The target is an Ig-like domain-containing protein from an unclassified Erwinia.

Target sequence: QVDDLEVAADGLSITGTGEPGASITVRDADGNVISLPGTVVGEDGNFTVSLNIPQTNGETLSVTQTDEAGNPSDPATVDAGDTTPPAQVDDLEVAADGLSITG

Starting minibinder sequence: SMAAAQAEMQRVMSTMRPKAIENPELMDEGMATLETLLDQMVANAPPAQKAQIRQEFEESVQSFINSIKKAAAKLKAAKKKKNQ

The two are predicted to dock like this:
């Protein structure tokens, strides 16, 4: 029911179109909610929903809109880009490196 | 505004995640900040939406925590494979 889905290159937001006033929920392939609360489709029909975890490994994401009465739409799917490889971890080299990510 | 609170919540989560993957005890300080942002979101929402926003926050934070546990387990498993 939502349309025009596009995952940002950094994997931290999804844009699309839907019914003005509907709440947007994004789930990962395991069914976990990964969207931040409070995203409502704008009066122009556009939304931008922020995600709690970067989606940069080609993940398939499911987007639903729920009207104010609590009726969820059928989900629409969109794939995240595969734009950020996982950090390489080598036990001998990485001793304490997890906090040094530039960004 | 709602959008500003969402952006800040996302920024806090992005900062917390790599630290908490390596050291779960660091989660506590970030959680207090997220709860403060939730309070701002709820305060700005119509009364009818407050429960929904709290529920969505709880679900989103639970998935955030689960993702961290999953990534930490992957990191631990990767270290085991290198030790074999």
């Amino acid at each position: 029911q939502v349309d025009d889905l596009e995952v940002a290159a950094d994997g931290l937001s999804i844009t699309g179109t839907g019914e003005p006033g509907a709440s947007i929920t994004v789930r990962d392939a395991d069914g976990n909610v990964i969207s931040l609360p409070g995203t409502v489709v704008g009066e122009d029909g556009n939304f931008t929903v922020s995600l709690n975890i970067p989606q940069t490994n080609g993940e398939t994401l499911s987007v639903t809109q729920t009207d104010e009465a609590g009726n969820p739409s059928d989900p629409a799917t969109v794939d995240a880009g595969d734009t950020t490889p996982p950090a390489q971890v080598d036990d001998l080299e990485v001793a304490a490196d997890g906090l040094s990510i530039t960004g | 505004s709602m959008a500003a609170a969402q952006a800040e919540m996302q920024r806090v989560m992005s900062t917390m995640r790599p630290k908490a993957i390596e050291n779960p005890e660091l989660m506590d300080e970030g959680m207090a900040t997220l709860e403060t942002l939730l309070d701002q979101m709820v305060a700005n929402a119509p009364p009818a939406q407050k429960a929904q926003i709290r529920q969505e926050f709880e679900e989103s934070v639970q998935s955030f925590i689960n993702s961290i546990k999953k990534a930490a387990a992957k990191l631990k498993a990767a270290k085991k494979k290198k030790n074999q």

Every structure and binding outcome here is a computed prediction, and nothing was measured.

For the Q6N+M13L+Q52N mutant, predicted affinity stays level with the baseline, the best design so far, which is kept. In helix 1, binder N6 retains the hydrogen bond to the target P37 backbone and trades target T39 for S50, while L13 packs against target L36 and N52 as methionine did. In helix 3, the shorter amide at binder position 52 loses its bond to target S23, suggesting that this bond is dispensable.

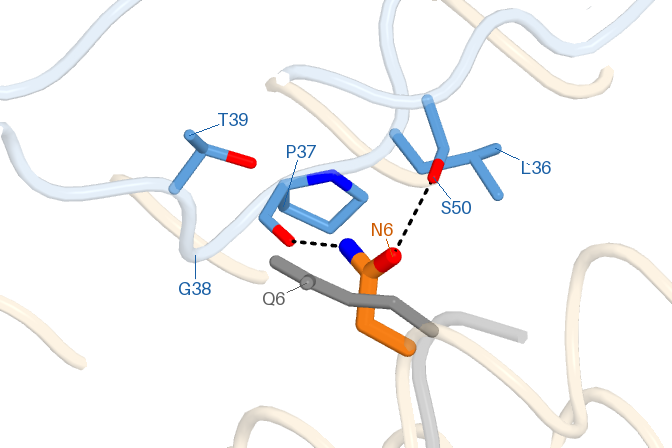
Q6N near target L36, P37, G38, T39 and S50, with the old side chain gray, the new one orange and target residues blue. Each close-up shows one of several predicted models, with close polar atoms joined by dashes; the text goes by what most predictions agree on, which may be fewer bonds.

The P18N+Q49S+I53M mutant is predicted to bind as strongly as the baseline and is not adopted. Binder positions 18 and 49 make no lasting target contact before or after. Binder I53 rested on target P37, whereas the more flexible methionine only grazes P37 and G38.

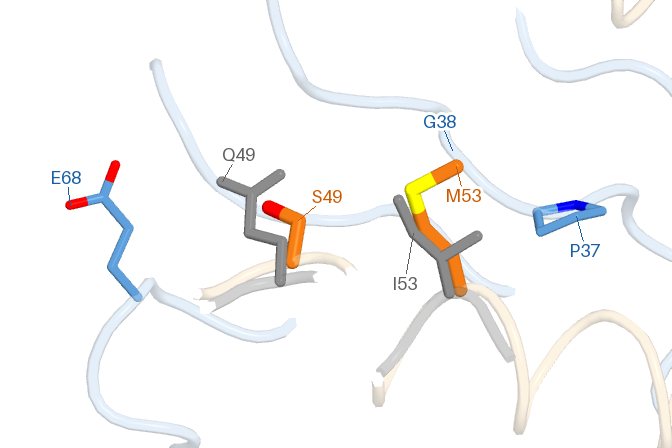
I53M and Q49S with target P37, G38 and E68.

The binder bearing Q49E+E56P+F64Y is modelled to engage the target less tightly than the baseline and is dropped. Binder E56 packed on target P37 and bonded to the G38 backbone, but proline only brushes target V33 and may also distort helix 3. Binder position 64 moves from target I53 to N52, and position 49 stays out of contact.

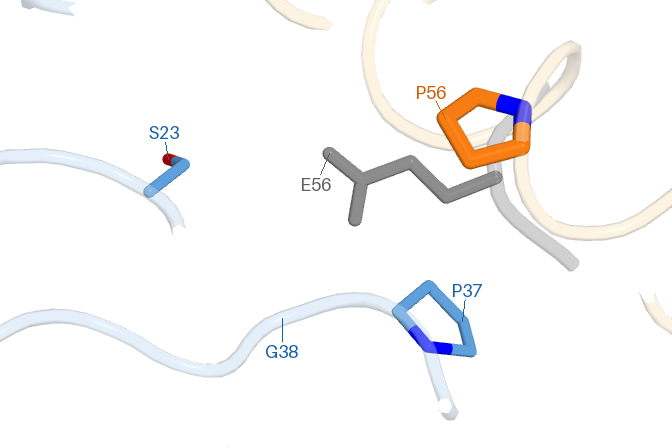
E56P with target S23, P37 and G38.

With S14N+S60T+F64Y, binding is predicted to be better, and this mutant becomes the baseline. Binder T60 keeps serine's hydrogen bonds to target N52 and the S35 backbone, and its extra methyl group allows packing against target L36. Binder Y64 lies on target I53 as phenylalanine did, and N14 lightly touches target L12, N52 and P54. The added nonpolar contact may help, but no substitution is tested alone.

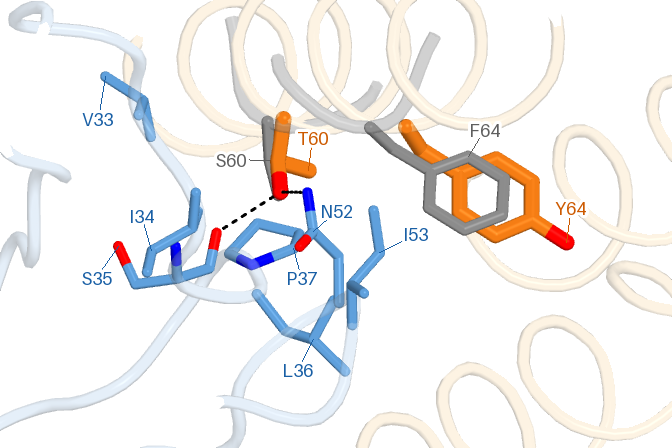
S60T and F64Y with target V33 through P37, N52 and I53.

M9F+Q10V+N14G gives a predicted impairment and is set aside. Binder Q10 hydrogen-bonded to the backbone of target L12 and L51, which valine's side chain cannot do. Binder F9 keeps target L36 but loses P37, G14 makes no steady contact, and the binder shifts position. Losing the glutamine anchor is a plausible cause.

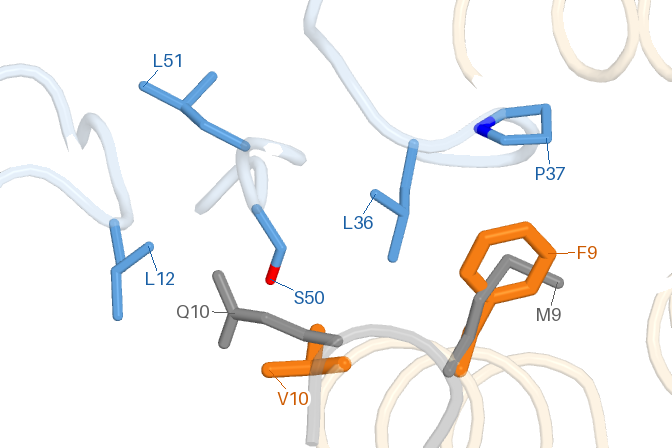
Q10V and M9F with target L12, L36, P37, S50 and L51.

Of the baseline and the Q10F+Y64F mutant, the better predicted binder is the baseline, which stays. Binder F10 packs against target L12, L36 and S50 but gives up the backbone bonds, while F64 moves from target I53 to N52 as the pose changes. Hydrophobic bulk apparently does not replace the amide at position 10, although the reversion at 64 may contribute.

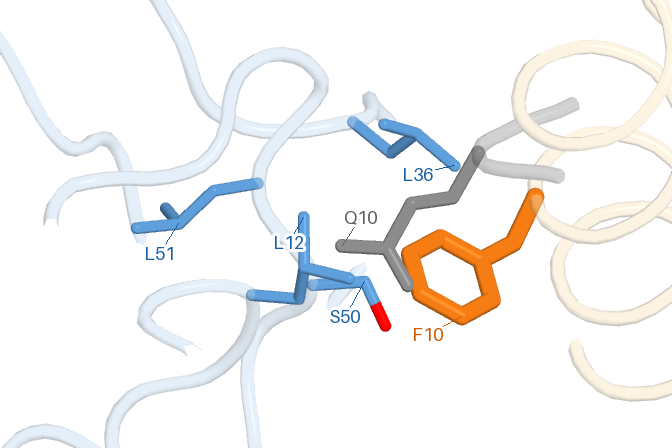
Q10F with target L12, L36, S50 and L51.

For the R17I+P18E+S63G mutant, computed affinity falls, and the baseline is retained. Binder position 17 still packs on target I53, and 18 remains out of contact. Glycine removes the hydroxyl with which binder S63 bonded to target N52 and the V33 backbone. That loss, along with glycine's poor helix propensity, may explain the decline.

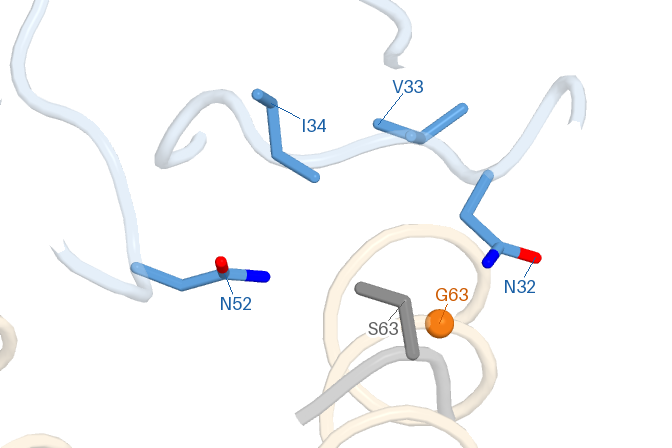
S63G with target N32, V33, I34 and N52.

The A5L+S67H mutant is predicted to bind more strongly, and both substitutions are carried forward. Binder S67, in helix 3, scarcely reached target I53, whereas the histidine ring packs against it, plausibly covering more of this hydrophobic loop residue. Binder position 5 has no steady contact in either form, so any contribution from leucine would be indirect.

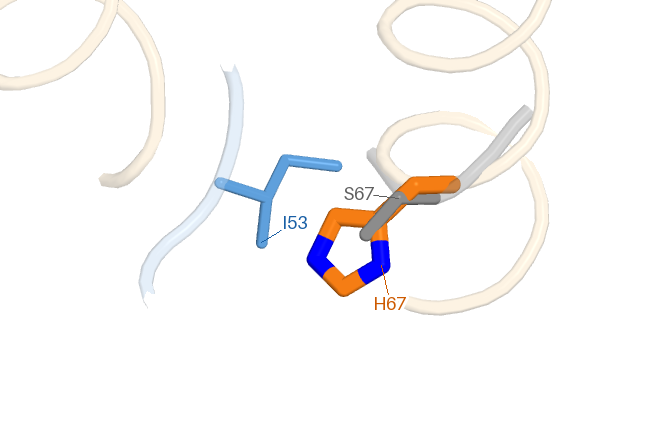
S67H with target I53.

The binder bearing Q10E+Q52K+F57L is expected to engage the target far less tightly and is discarded. Binder E10 bonds to target S50 instead of the L12 and L51 backbone, and the pose shifts. Unlike glutamine, charged glutamate cannot donate a hydrogen bond to a backbone carbonyl, which may be the problem. Binder K52 loses the bond to target S23, while L57 settles onto target P37.

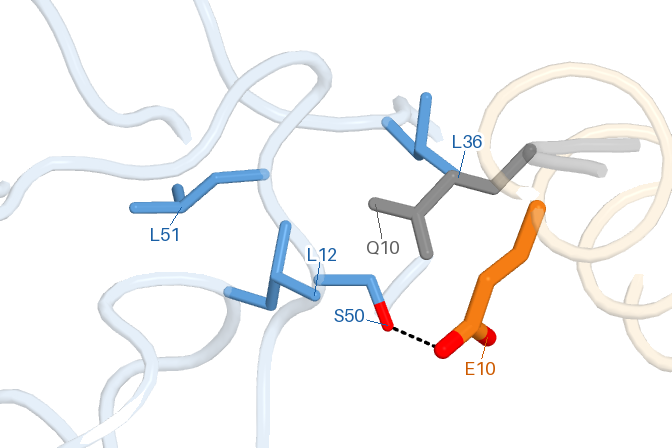
Q10E with target L12, L36, S50 and L51.

If Q6V+M41T+E56W is made, predicted binding is far poorer, so the baseline stands. Binder Q6 bonded to target P37, G38 and T39, M41 in helix 2 packed on P37, and E56 contacted P37 and G38. All three substitutions thus border one target loop, which tryptophan could crowd, but the mutant has no reliable pose from which to read a cause.

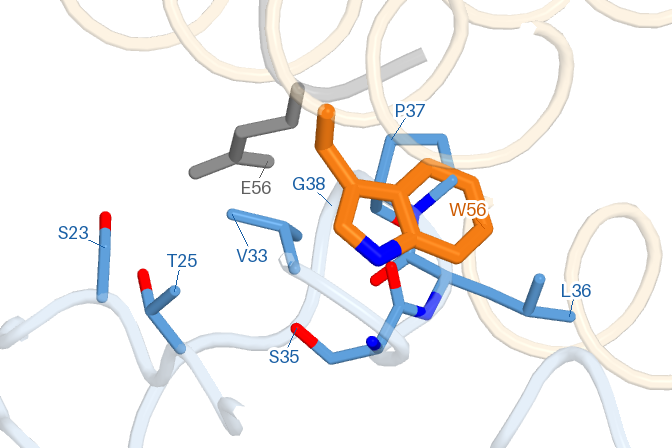
E56W, laid onto the baseline's pose, with target S23, T25, V33 and S35 through G38.

M13N+Y64Q produces a large predicted impairment and is not kept. Binder M13 packed against target L36 and N52, which asparagine hardly reaches. Binder Q64 bonds to the target N52 backbone but loses the ring's packing on N52 and I53, and the binder is displaced. This patch appears to need nonpolar surface more than another hydrogen bond.

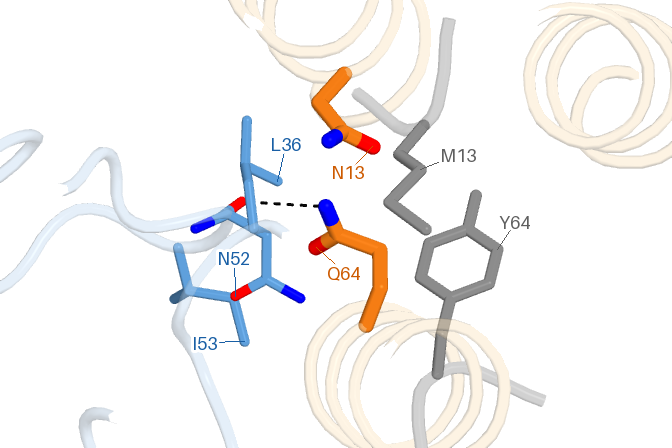
Y64Q and M13N with target L36, N52 and I53.

Between the baseline and the E56D+T60M mutant, neither is the better predicted binder, so nothing changes. Binder D56 keeps target P37 but loses the G38 backbone bond. Binder M60 gives up threonine's side-chain hydrogen bonds and spreads over target I34, S35, L36 and N52, retaining its own backbone bond to N52. Broader packing may offset the polar losses.

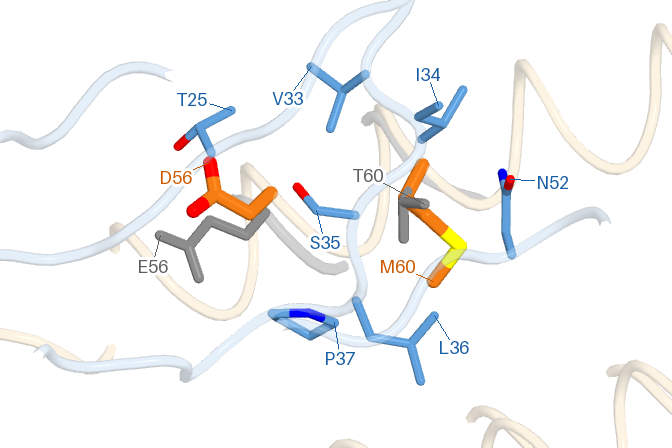
T60M and E56D with target T25, V33 through P37 and N52.

For the Q6I+Q52K mutant, predicted affinity rises, making it the new baseline. Binder I6 exchanges hydrogen bonds with target P37, G38 and T39 for packing on L36 and G38, which may suit this largely nonpolar loop. Binder K52 packs on target S23 instead of bonding to it. Binder N14 and I53 also gain packing, on target L12 and P37 respectively, so the gain cannot be assigned to one site.

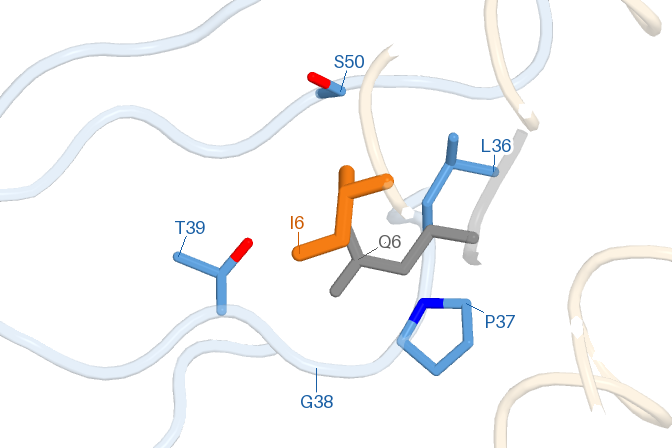
Q6I with target L36 through T39 and S50.

The P46K+E56D mutant is modelled to bind as strongly as the baseline, which is kept. In this baseline, binder E56 bonds to and packs on target T25. The shorter aspartate rests on target P37 instead, while binder K52 picks up a T25 bond, perhaps compensating. Binder K46, in a loop, only skims target E68.

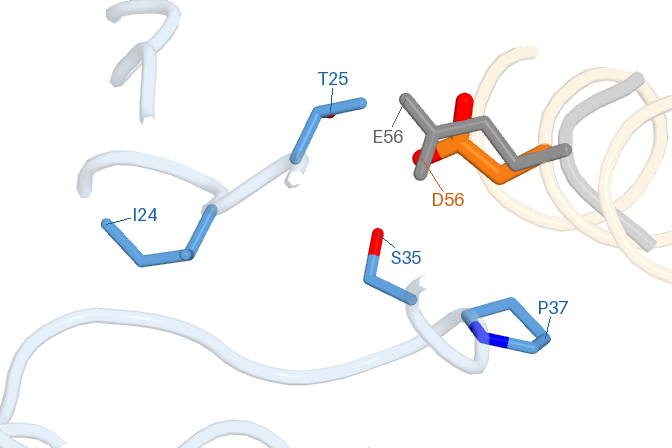
E56D with target I24, T25, S35 and P37.

The binder bearing E58K+S63T is predicted to engage the target as tightly as the baseline and is not adopted. Binder T63 keeps a hydroxyl and the bond to the target V33 backbone, trading the target N52 bond for packing on N32. The charge reversal at binder position 58 involves no steady target contact.

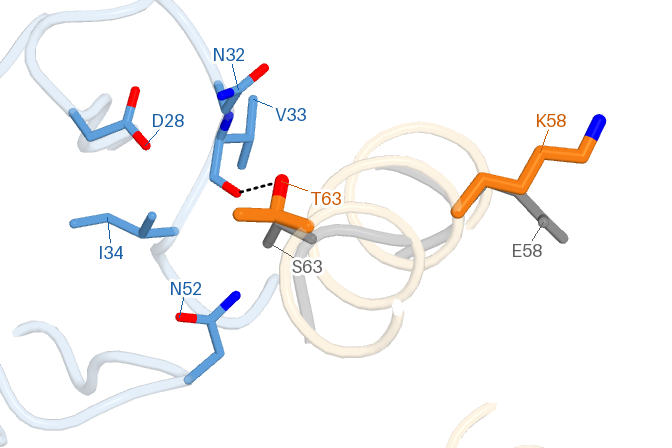
S63T and E58K with target D28, N32, V33, I34 and N52.

With E56V+F57T, binding is expected to be poorer, and the mutant is dropped. Binder V56 packs on target P37 but cannot bond to T25. Aspartate also lost that bond without a net penalty, so its loss alone is an unlikely explanation. Binder position 57 only grazes target P37 either way, but two β-branched residues may weaken helix 3.

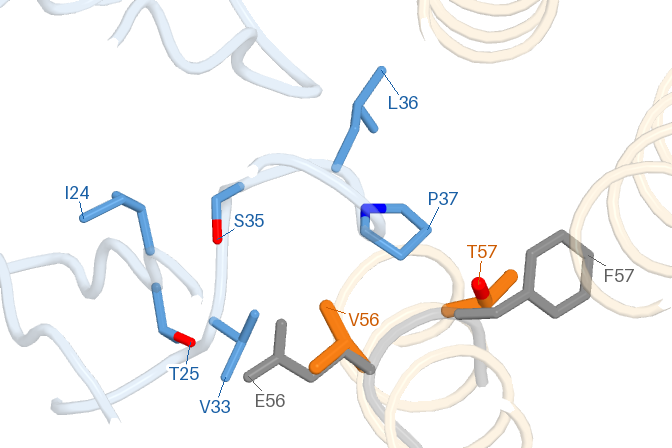
E56V and F57T with target I24, T25, V33, S35, L36 and P37.

R17K+K81R makes no appreciable predicted difference, leaving the baseline in place. Both substitutions conserve positive charge. Binder K17 packs on target I53, which arginine touched only lightly, and position 81 remains out of contact.

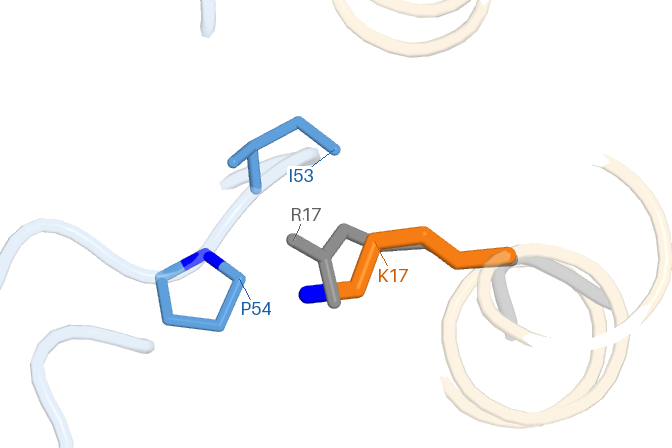
R17K with target I53 and P54.

Of the baseline and the K52L+S63T mutant, neither is predicted to bind better, and the baseline stays. Binder L52 loses most of lysine's contact with target S23, suggesting that the charge is not essential. Binder T63 again keeps the target V33 backbone bond and trades N52 for N32.

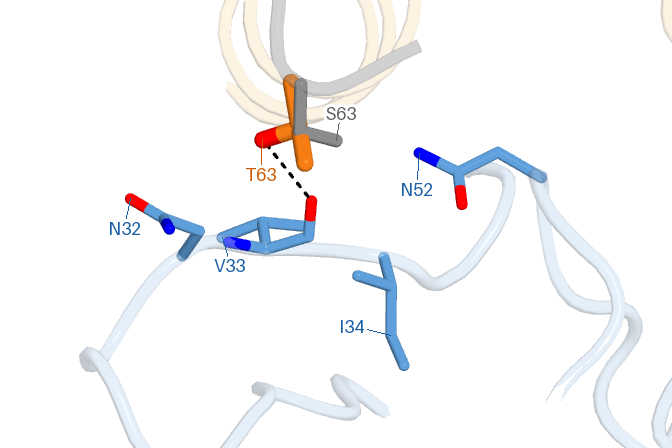
S63T with target N32, V33, I34 and N52.

For the I6V+F57M+Y64H mutant, computed affinity falls sharply, and it is not kept. Binder V6 retains target L36 but loses G38, H64 retains target I53 but loses N52, and M57 gains packing on target P37. Smaller side chains at 6 and 64 may cover the target less well, but these modest contact changes do not fully explain the drop.

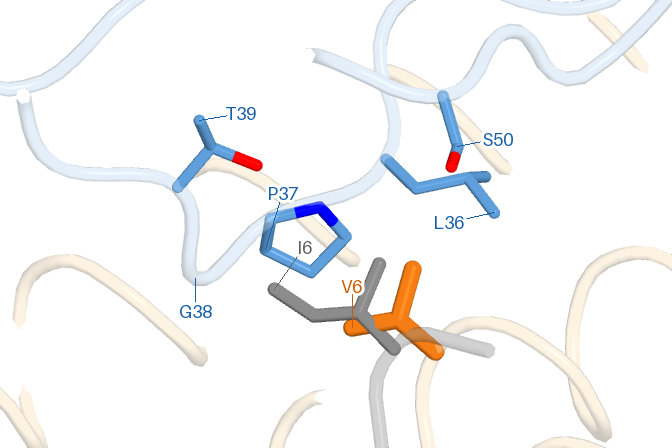
I6V with target L36 through T39 and S50.

The best design overall carries A5L+Q6I+S14N+Q52K+S60T+F64Y+S67H. It has a confidently modelled interface and is predicted to bind far better than the start.

Final sequence: SMAALIAEMQRVMNTMRPKAIENPELMDEGMATLETLLDQMVANAPPAQKAKIRQEFEETVQSYINHIKKAAAKLKAAKKKKNQ

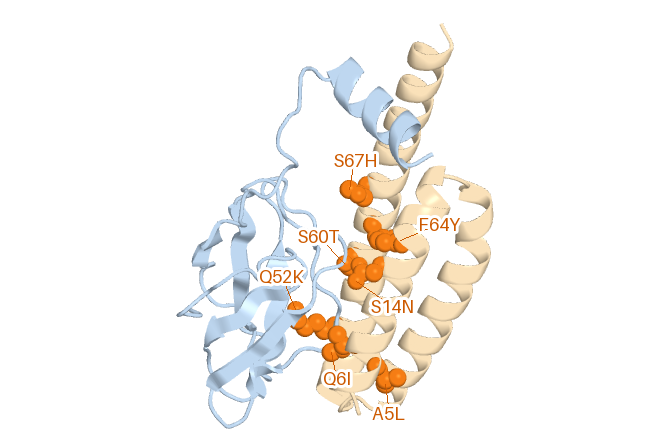
The final complex, with the target pale blue, the binder pale orange and side chains that differ from the start as orange spheres.

The predictions favor a binder that covers the target's loops at L36 to G38 and N52 to I53 with nonpolar side chains while hydrogen-bonding to nearby backbone. In helix 1, this means isoleucine at 6, methionine or leucine at 13, and glutamine at 10 to bond to target L12 and L51. In helix 3, it means threonine or methionine at 60, a small hydroxyl residue at 63 facing target V33, and rings at 64 and 67 against target I53. Binder position 56 accepts either acidic residue, and 52 tolerates varied side chains.

Because substitutions were always combined, the cautions are inferences. The predictions disfavor replacing binder Q10, putting smaller polar residues at 13 and 64, glycine at 63, and proline, valine or tryptophan at 56.